The target is a lipoprotein-related protein from Sphingopyxis: MVRMLALGLSALALSACATTGEAENQQFTVSGSIAYRERIALPPTAQIEVRLDDVSLADAPSRTIARQAFGADGRQVPIDFLLRFDRRQIDPRHSYAVSARITGDDGKLMFITDTRNSVDFEGVSEVAMGTLNLVMVR

The starting binder is a nanobody of 117 residues: QLQLVESGGGLVQAGGSMRLSCAASGSIGNYLYGWHRQAPGKQRELVAAIYLGDIYYDDSVKGRFTISRDNTKNTVYLQMNSLKVEDTAVYYCARIHLVGGEMQYYWGQGTQVTVSS

Here is the predicted structure of the unmutated complex.
Amino acid sequence: MVRMLALGLSALALSACATTGEAENQQFTVSGSIAYRERIALPPTAQIEVRLDDVSLADAPSRTIARQAFGADGRQVPIDFLLRFDRRQIDPRHSYAVSARITGDDGKLMFITDTRNSVDFEGVSEVAMGTLNLVMVR
Amino acid sequence: QLQLVESGGGLVQAGGSMRLSCAASGSIGNYLYGWHRQAPGKQRELVAAIYLGDIYYDDSVKGRFTISRDNTKNTVYLQMNSLKVEDTAVYYCARIHLVGGEMQYYWGQGTQVTVSS
């Protein structure tokens, strides 16, 4: 009787903990900051969007893997970002890039990334990209 | 040096459709491209932009205009549907990027779009 009670309880608890630990280890992060070279202060109400996209298909809409959208809230560049997403969304045969844009309080595009900011997830779960450069497109 | 040549403009009735083309003298690559327009007496304004998987439309054209590109033809397009008289302008294609720390706009010569009521 004592042997059956100990065996059943211990086995179930260990299996549950192992599964939970594996799910937590499946998070990827991409971090960095955004900046531009123009000597222009952001309006306090400017809106910022940073995206990680699957850009593997030429001339087709990209697939967004992760997105962070937030207000400038009176901040000026450089402004930090952090994208968190499930690693299972990443296919190692695919190409991924980070892009960012800033829209003003009138809803018009002010700044956007102008070059490809490729991300390589090979062998890592955290990628620090440094500073993404944006250009003014008014 | 990069050259951009717009074509496809002309006269169209309100509610009609038109496709503009922007042919590049070389590969269009993975750069930021914009369609801008300038109506008589107004400042040039960005209408649509495309960069990788990121597409922007001005609110005035959202749902009516579609920007796209074809790498095999080195061409960027603007499909304009449900045209309105206020869409009348000279339309310009531009490539926009930082070169040596300076912003560079490579402009086309423009194509006239006239929408009649």

Residues are numbered sequentially along each chain, not by an antibody scheme. The site on the target spans strands and loops. It offers hydrophobic side chains such as L109, I112 and V135, a polar loop from T113 to R116, and scattered charges including E38, R51, D59, R101 and K108. All structures and binding effects described here are computed predictions, and none has been measured.

## Variant 1: G53E/D58Y

The starting design has no reliable pose, so the contacts of its CDR2 residues G53 and D58 are unknown. What happens when G53E/D58Y puts an acid in place of the flexible glycine and an aromatic ring in place of the aspartate?

The variant comes out behind the start in the prediction. It cannot be placed reliably either, so contacts offer no explanation.

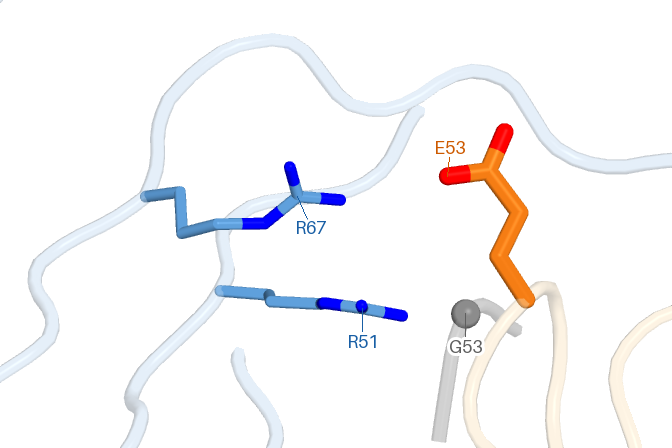
G53E near target R51 and R67, with the old binder laid onto the new pose, the old side chain in gray, the new one in orange and target residues in blue. Dashes in these pictures mark polar contacts in a single prediction; the text goes by what most predictions agree on, which may be fewer bonds.

## Variant 2: Y31K

Binder Y31, in CDR1, likewise has no known partner. How does Y31K, which trades its ring for a flexible, positively charged chain, compare with the start?

Predicted affinity is lower, and the mutation is dropped. The pose is still too uncertain to suggest why.

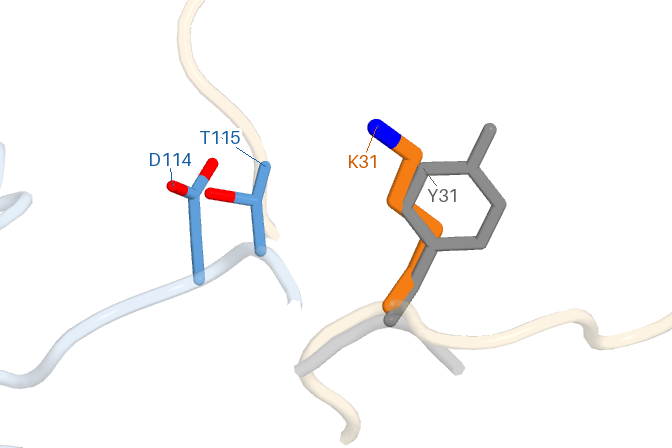
Y31K with target D114 and T115.

## Variant 3: G53E/Y105I

Suppose G53E is paired with a branched aliphatic residue in CDR3, where the contacts of binder Y105 are also unknown. Where does G53E/Y105I land?

It scores below the start, again without a dependable pose. Both variants containing G53E fall behind, but neither tests it alone.

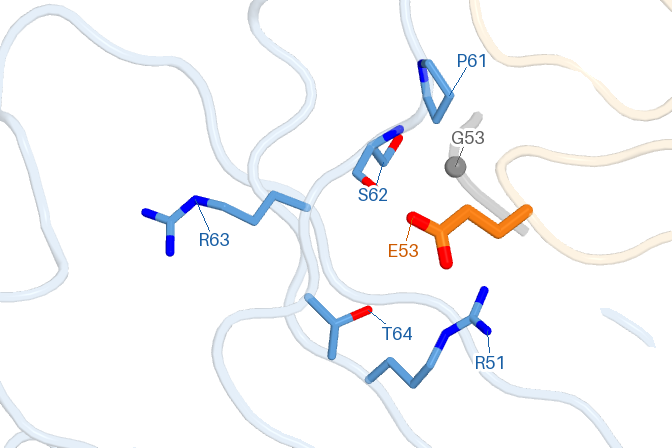
G53E with target R51, P61, S62, R63 and T64.

## Variant 4: I96L

I96L merely moves a branch point in a hydrophobic CDR3 side chain whose partners are not yet defined. Does so modest a mutation register?

It does: predicted affinity is lower. No trustworthy structure accounts for this, and the start remains the best design so far.

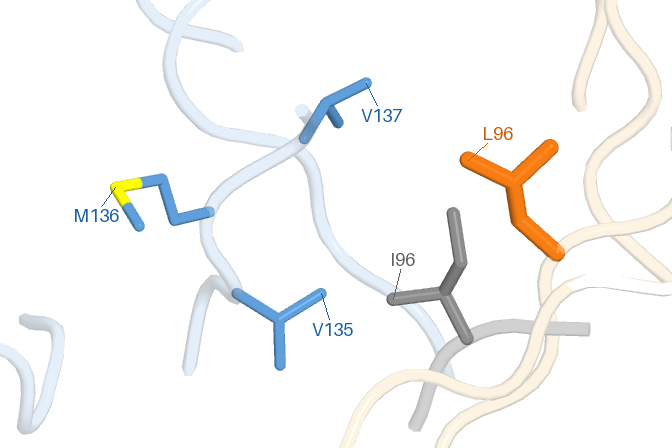
I96L beside target V135, M136 and V137.

## Variant 5: M103S

Binder M103 is another CDR3 residue with no assignable contacts. What follows when M103S replaces its long, nonpolar chain with a short one bearing a hydroxyl?

The variant comes out far ahead in the prediction and becomes the best design so far. The binder now has a well-defined pose, in which its S103 hydrogen-bonds to target E38 and the backbone of target M136 while resting against target V135. A small polar residue probably suits this spot because it can satisfy groups that methionine would crowd.

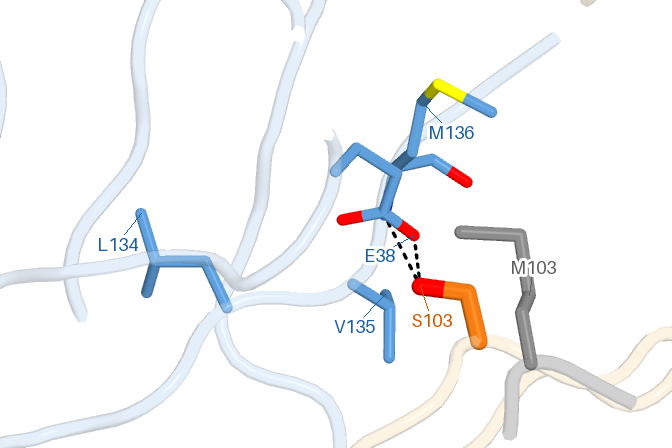
M103S among target E38, L134, V135 and M136.

## Variant 6: Y56R

With M103S carried forward, binder Y56 in CDR2 lies against target L109 and hydrogen-bonds to its backbone. Arginine can also donate hydrogen bonds, so what does Y56R do?

Predicted affinity is far lower, and the pose becomes uncertain. The tyrosine, which stays, probably supplies a fit of ring and hydroxyl that arginine cannot copy. A positive charge may also be unwelcome near target R101 and K108.

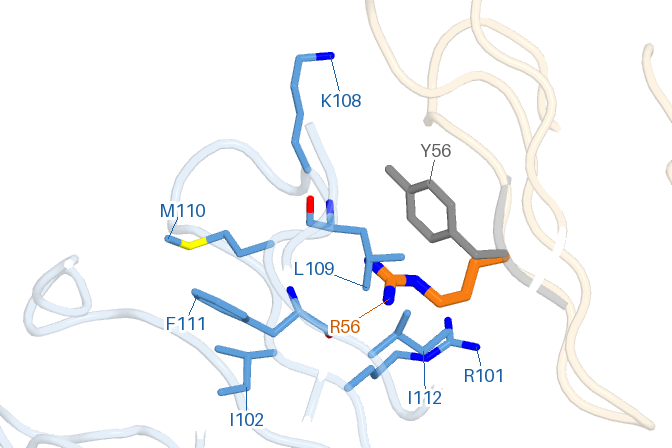
Y56R laid onto the earlier design's pose, with target residues including R101, K108, L109 and I112.

## Variant 7: L32H

In CDR1, binder L32 nestles against target I112 and D114, and its backbone hydrogen-bonds with that of D114. How does the polar ring introduced by L32H fare here?

It scores far below the best design so far, and the binder can no longer be placed with confidence. Histidine may fit poorly against the hydrophobic target I112 and disturb the backbone pairing next to it. Leucine is retained.

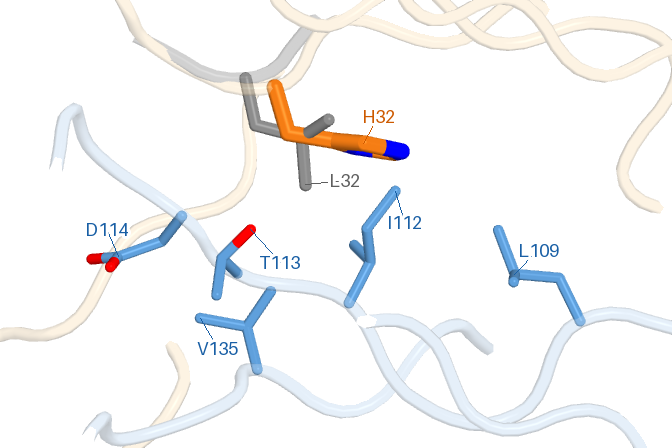
L32H with target L109, I112, T113, D114 and V135.

## Variant 8: Y31F

Binder Y31 only grazes target D114. What comes of removing its hydroxyl with Y31F?

Predicted affinity is essentially unchanged, and the mutation is not kept. Phenylalanine brushes the same target residue just as lightly, which suggests that the hydroxyl contributes little.

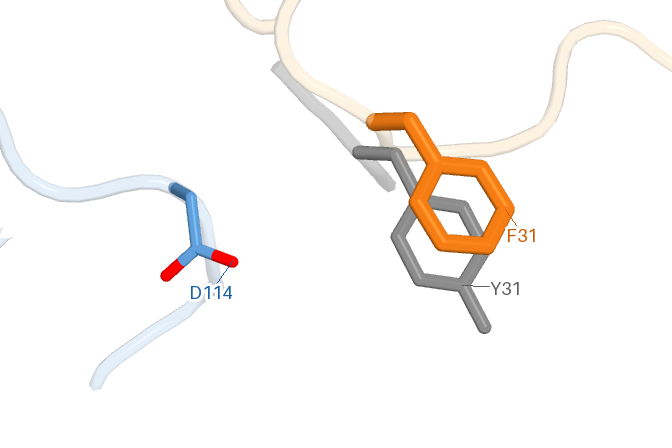
Y31F next to target D114.

## Variant 9: Y51L

Binder Y51, in CDR2, leans on target S99 and T115. What is the effect of Y51L, which substitutes a smaller, aliphatic side chain?

Predicted affinity is much higher, making Y51L/M103S the best design so far. The leucine sits along target T113, D114 and T115. Meanwhile, the backbone of binder N30 gains hydrogen bonds to target T115 and to the backbone of target R116. Leucine plausibly fits this loop more snugly than a bulky ring does.

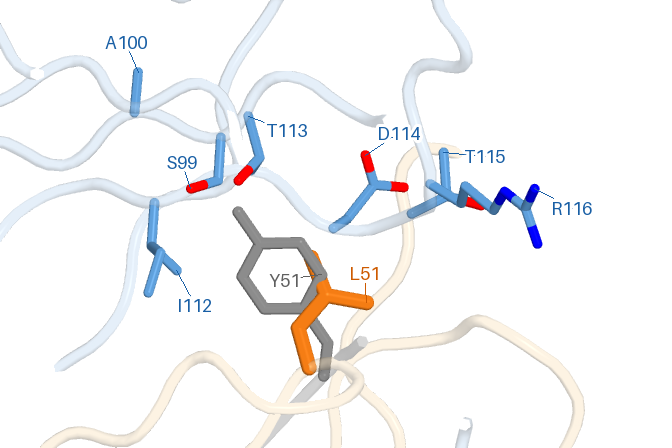
Y51L with target S99, A100 and the stretch from I112 to R116.

## Variant 10: L52D/Y105P

Binder L52 in CDR2 contacts target V55 and R116, while binder Y105 hydrogen-bonds to the backbone of target M136. How does L52D/Y105P, bringing an acid and a proline, shift the balance?

The pair comes out behind in the prediction and is set aside. Binder D52 keeps the leucine's partners and adds a salt bridge to target R116, but the proline finds no stable contact. Binder Y31 gains packing against target T115, while binder N30 loses its bond to that residue and binder L51 leaves target T113 and D114. The losses may outweigh the salt bridge, though either mutation could be responsible.

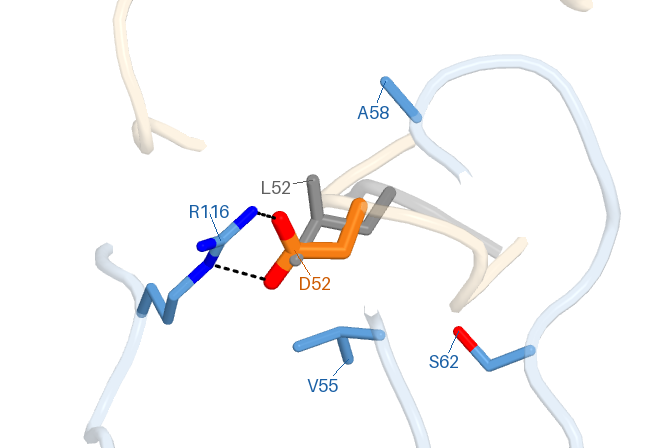
L52D with target V55, A58, S62 and R116.

## Variant 11: L51F/H97T

Binder L51 lines target T113 to T115, and binder H97 in CDR3 hydrogen-bonds to target D114. What if L51F/H97T enlarges the first and shrinks the second?

The variant scores below the best design so far. Threonine preserves the hydrogen bond, while phenylalanine shifts to target D114, T115 and R116. Binder N30 loses its backbone bonds to this loop and its packing against target R116. A ring may again be too bulky at position 51, but the two mutations are not tested separately, and neither is kept.

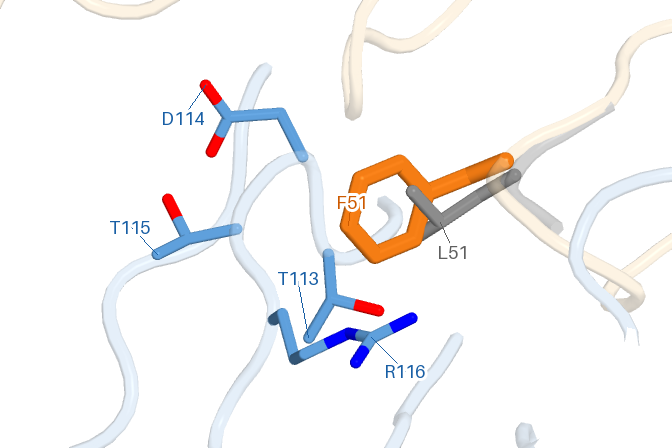
L51F against target T113, D114, T115 and R116.

## Variant 12: H97N

Here binder H97, with its hydrogen bond to target D114, changes alone. Does the smaller amide of H97N make a difference?

The prediction is about level, so histidine stays. Asparagine touches target D114 without the hydrogen bond. Binder N30 also loses its backbone bonds to target T115 and R116, and binder L52 parts from target V55. These contacts appear to be dispensable, or else their loss is offset in some unseen way.

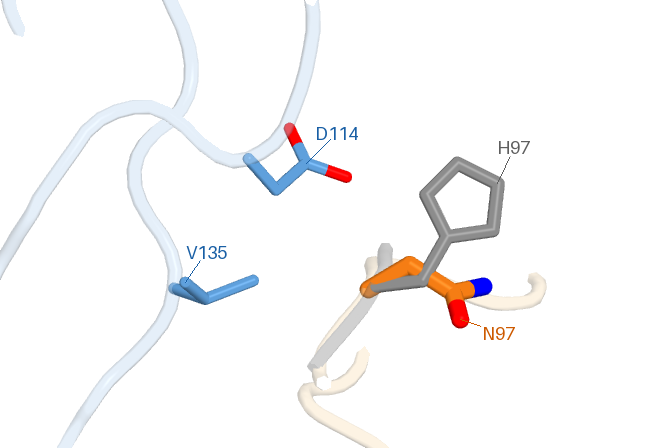
H97N near target D114 and V135.

## Variant 13: S103L

Binder S103 hydrogen-bonds to target E38 and the backbone of target M136, and also touches the hydrophobic target V135. How does that mixed neighborhood receive S103L?

Predicted affinity is lower, and serine is retained. Leucine still meets target V135 but cannot make the hydrogen bonds. In the same CDR3 loop, binder I96 loses its packing against target V135, and binder L98 against target D114 and N133. As with methionine, a larger nonpolar residue seems to keep the loop from seating well.

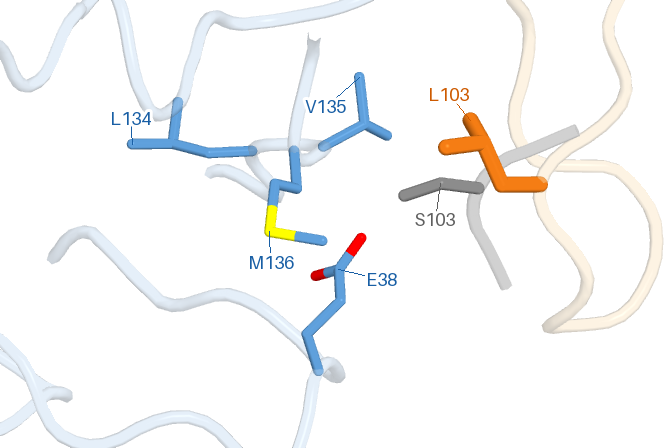
S103L among target E38, L134, V135 and M136.

## Variant 14: N30Q

Binder N30, in CDR1, rests against target R116, and its backbone bonds to target T115 and R116. What happens when N30Q lengthens the side chain by one carbon?

The variant scores about the same as the best design so far and is not adopted. Glutamine only skims target D114, T115 and R116. The level result again suggests that the asparagine's bonds matter less than they appear to.

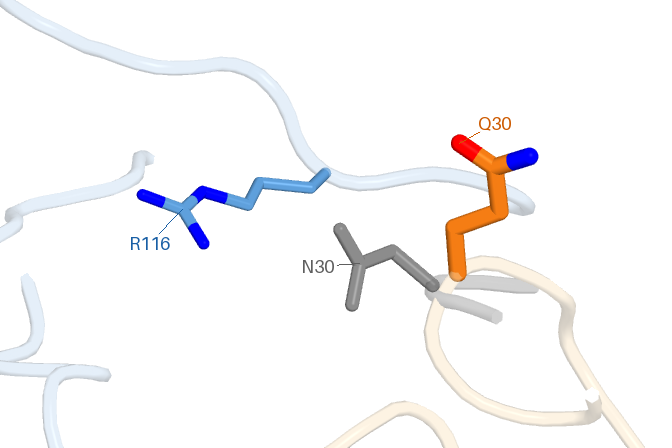
N30Q beside target R116.

## Variant 15: Y31K/H97S

Binder Y31 makes only glancing contact with target D114 and T115, while binder H97 hydrogen-bonds to target D114. Where does replacing both rings through Y31K/H97S lead?

The pair comes out ahead in the prediction and is carried forward. Lysine brushes the same residues as the tyrosine did, serine lightly touches target D114 and V135, and binder Y105 loses its bond to the backbone of target M136. These contacts do not explain the gain. A positive charge near the acidic target D114 might help, as might reduced crowding, but Y31K alone scores below the start, and neither mutation is isolated in the present background.

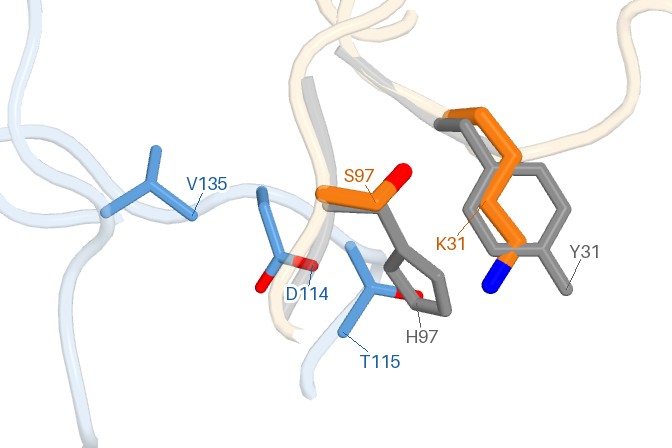
Y31K/H97S with target D114, T115 and V135.

## What this target wants

The best design overall carries Y31K/Y51L/H97S/M103S. Its predicted affinity is far higher than that of the start, and its interface is modelled with confidence.

Its sequence is: QLQLVESGGGLVQAGGSMRLSCAASGSIGNKLYGWHRQAPGKQRELVAAILLGDIYYDDSVKGRFTISRDNTKNTVYLQMNSLKVEDTAVYYCARISLVGGESQYYWGQGTQVTVSS

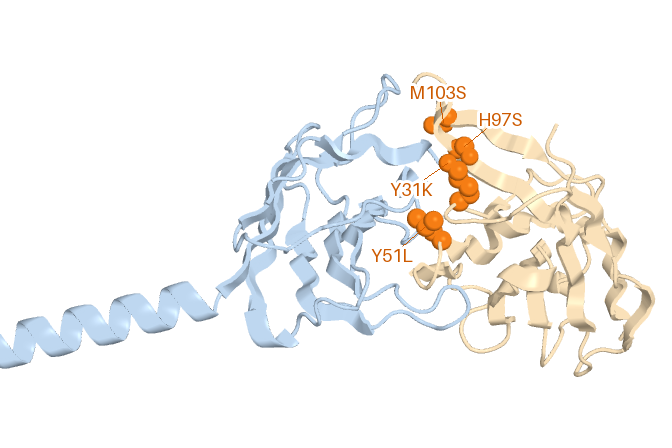
The whole final complex, with the target in pale blue, the binder in pale orange and the side chains that differ from the start as orange spheres.

The predictions most clearly favor a small hydrogen-bonding serine at binder position 103, facing target E38 and the M136 backbone, and an aliphatic leucine at 51, along target T113 to T115. They also favor keeping binder L32 against target I112 and D114, and binder Y56 against target L109.

Other modelled contacts surround these, though their individual worth is less certain. Binder I96 and L98 cover target V135, and binder Y105 now engages target R138. Salt bridges join binder D54 to target R51 and R101, binder D58 to target K108, and binder framework residue R69 to target D59.

Binder positions 30, 31 and 97 are more tolerant, with lysine at 31 and serine at 97 favored as a pair. The predictions argue against large nonpolar residues at 103, aromatic rings at 51, histidine at 32 and arginine at 56, and against accepting a new salt bridge when it comes with lost contacts elsewhere.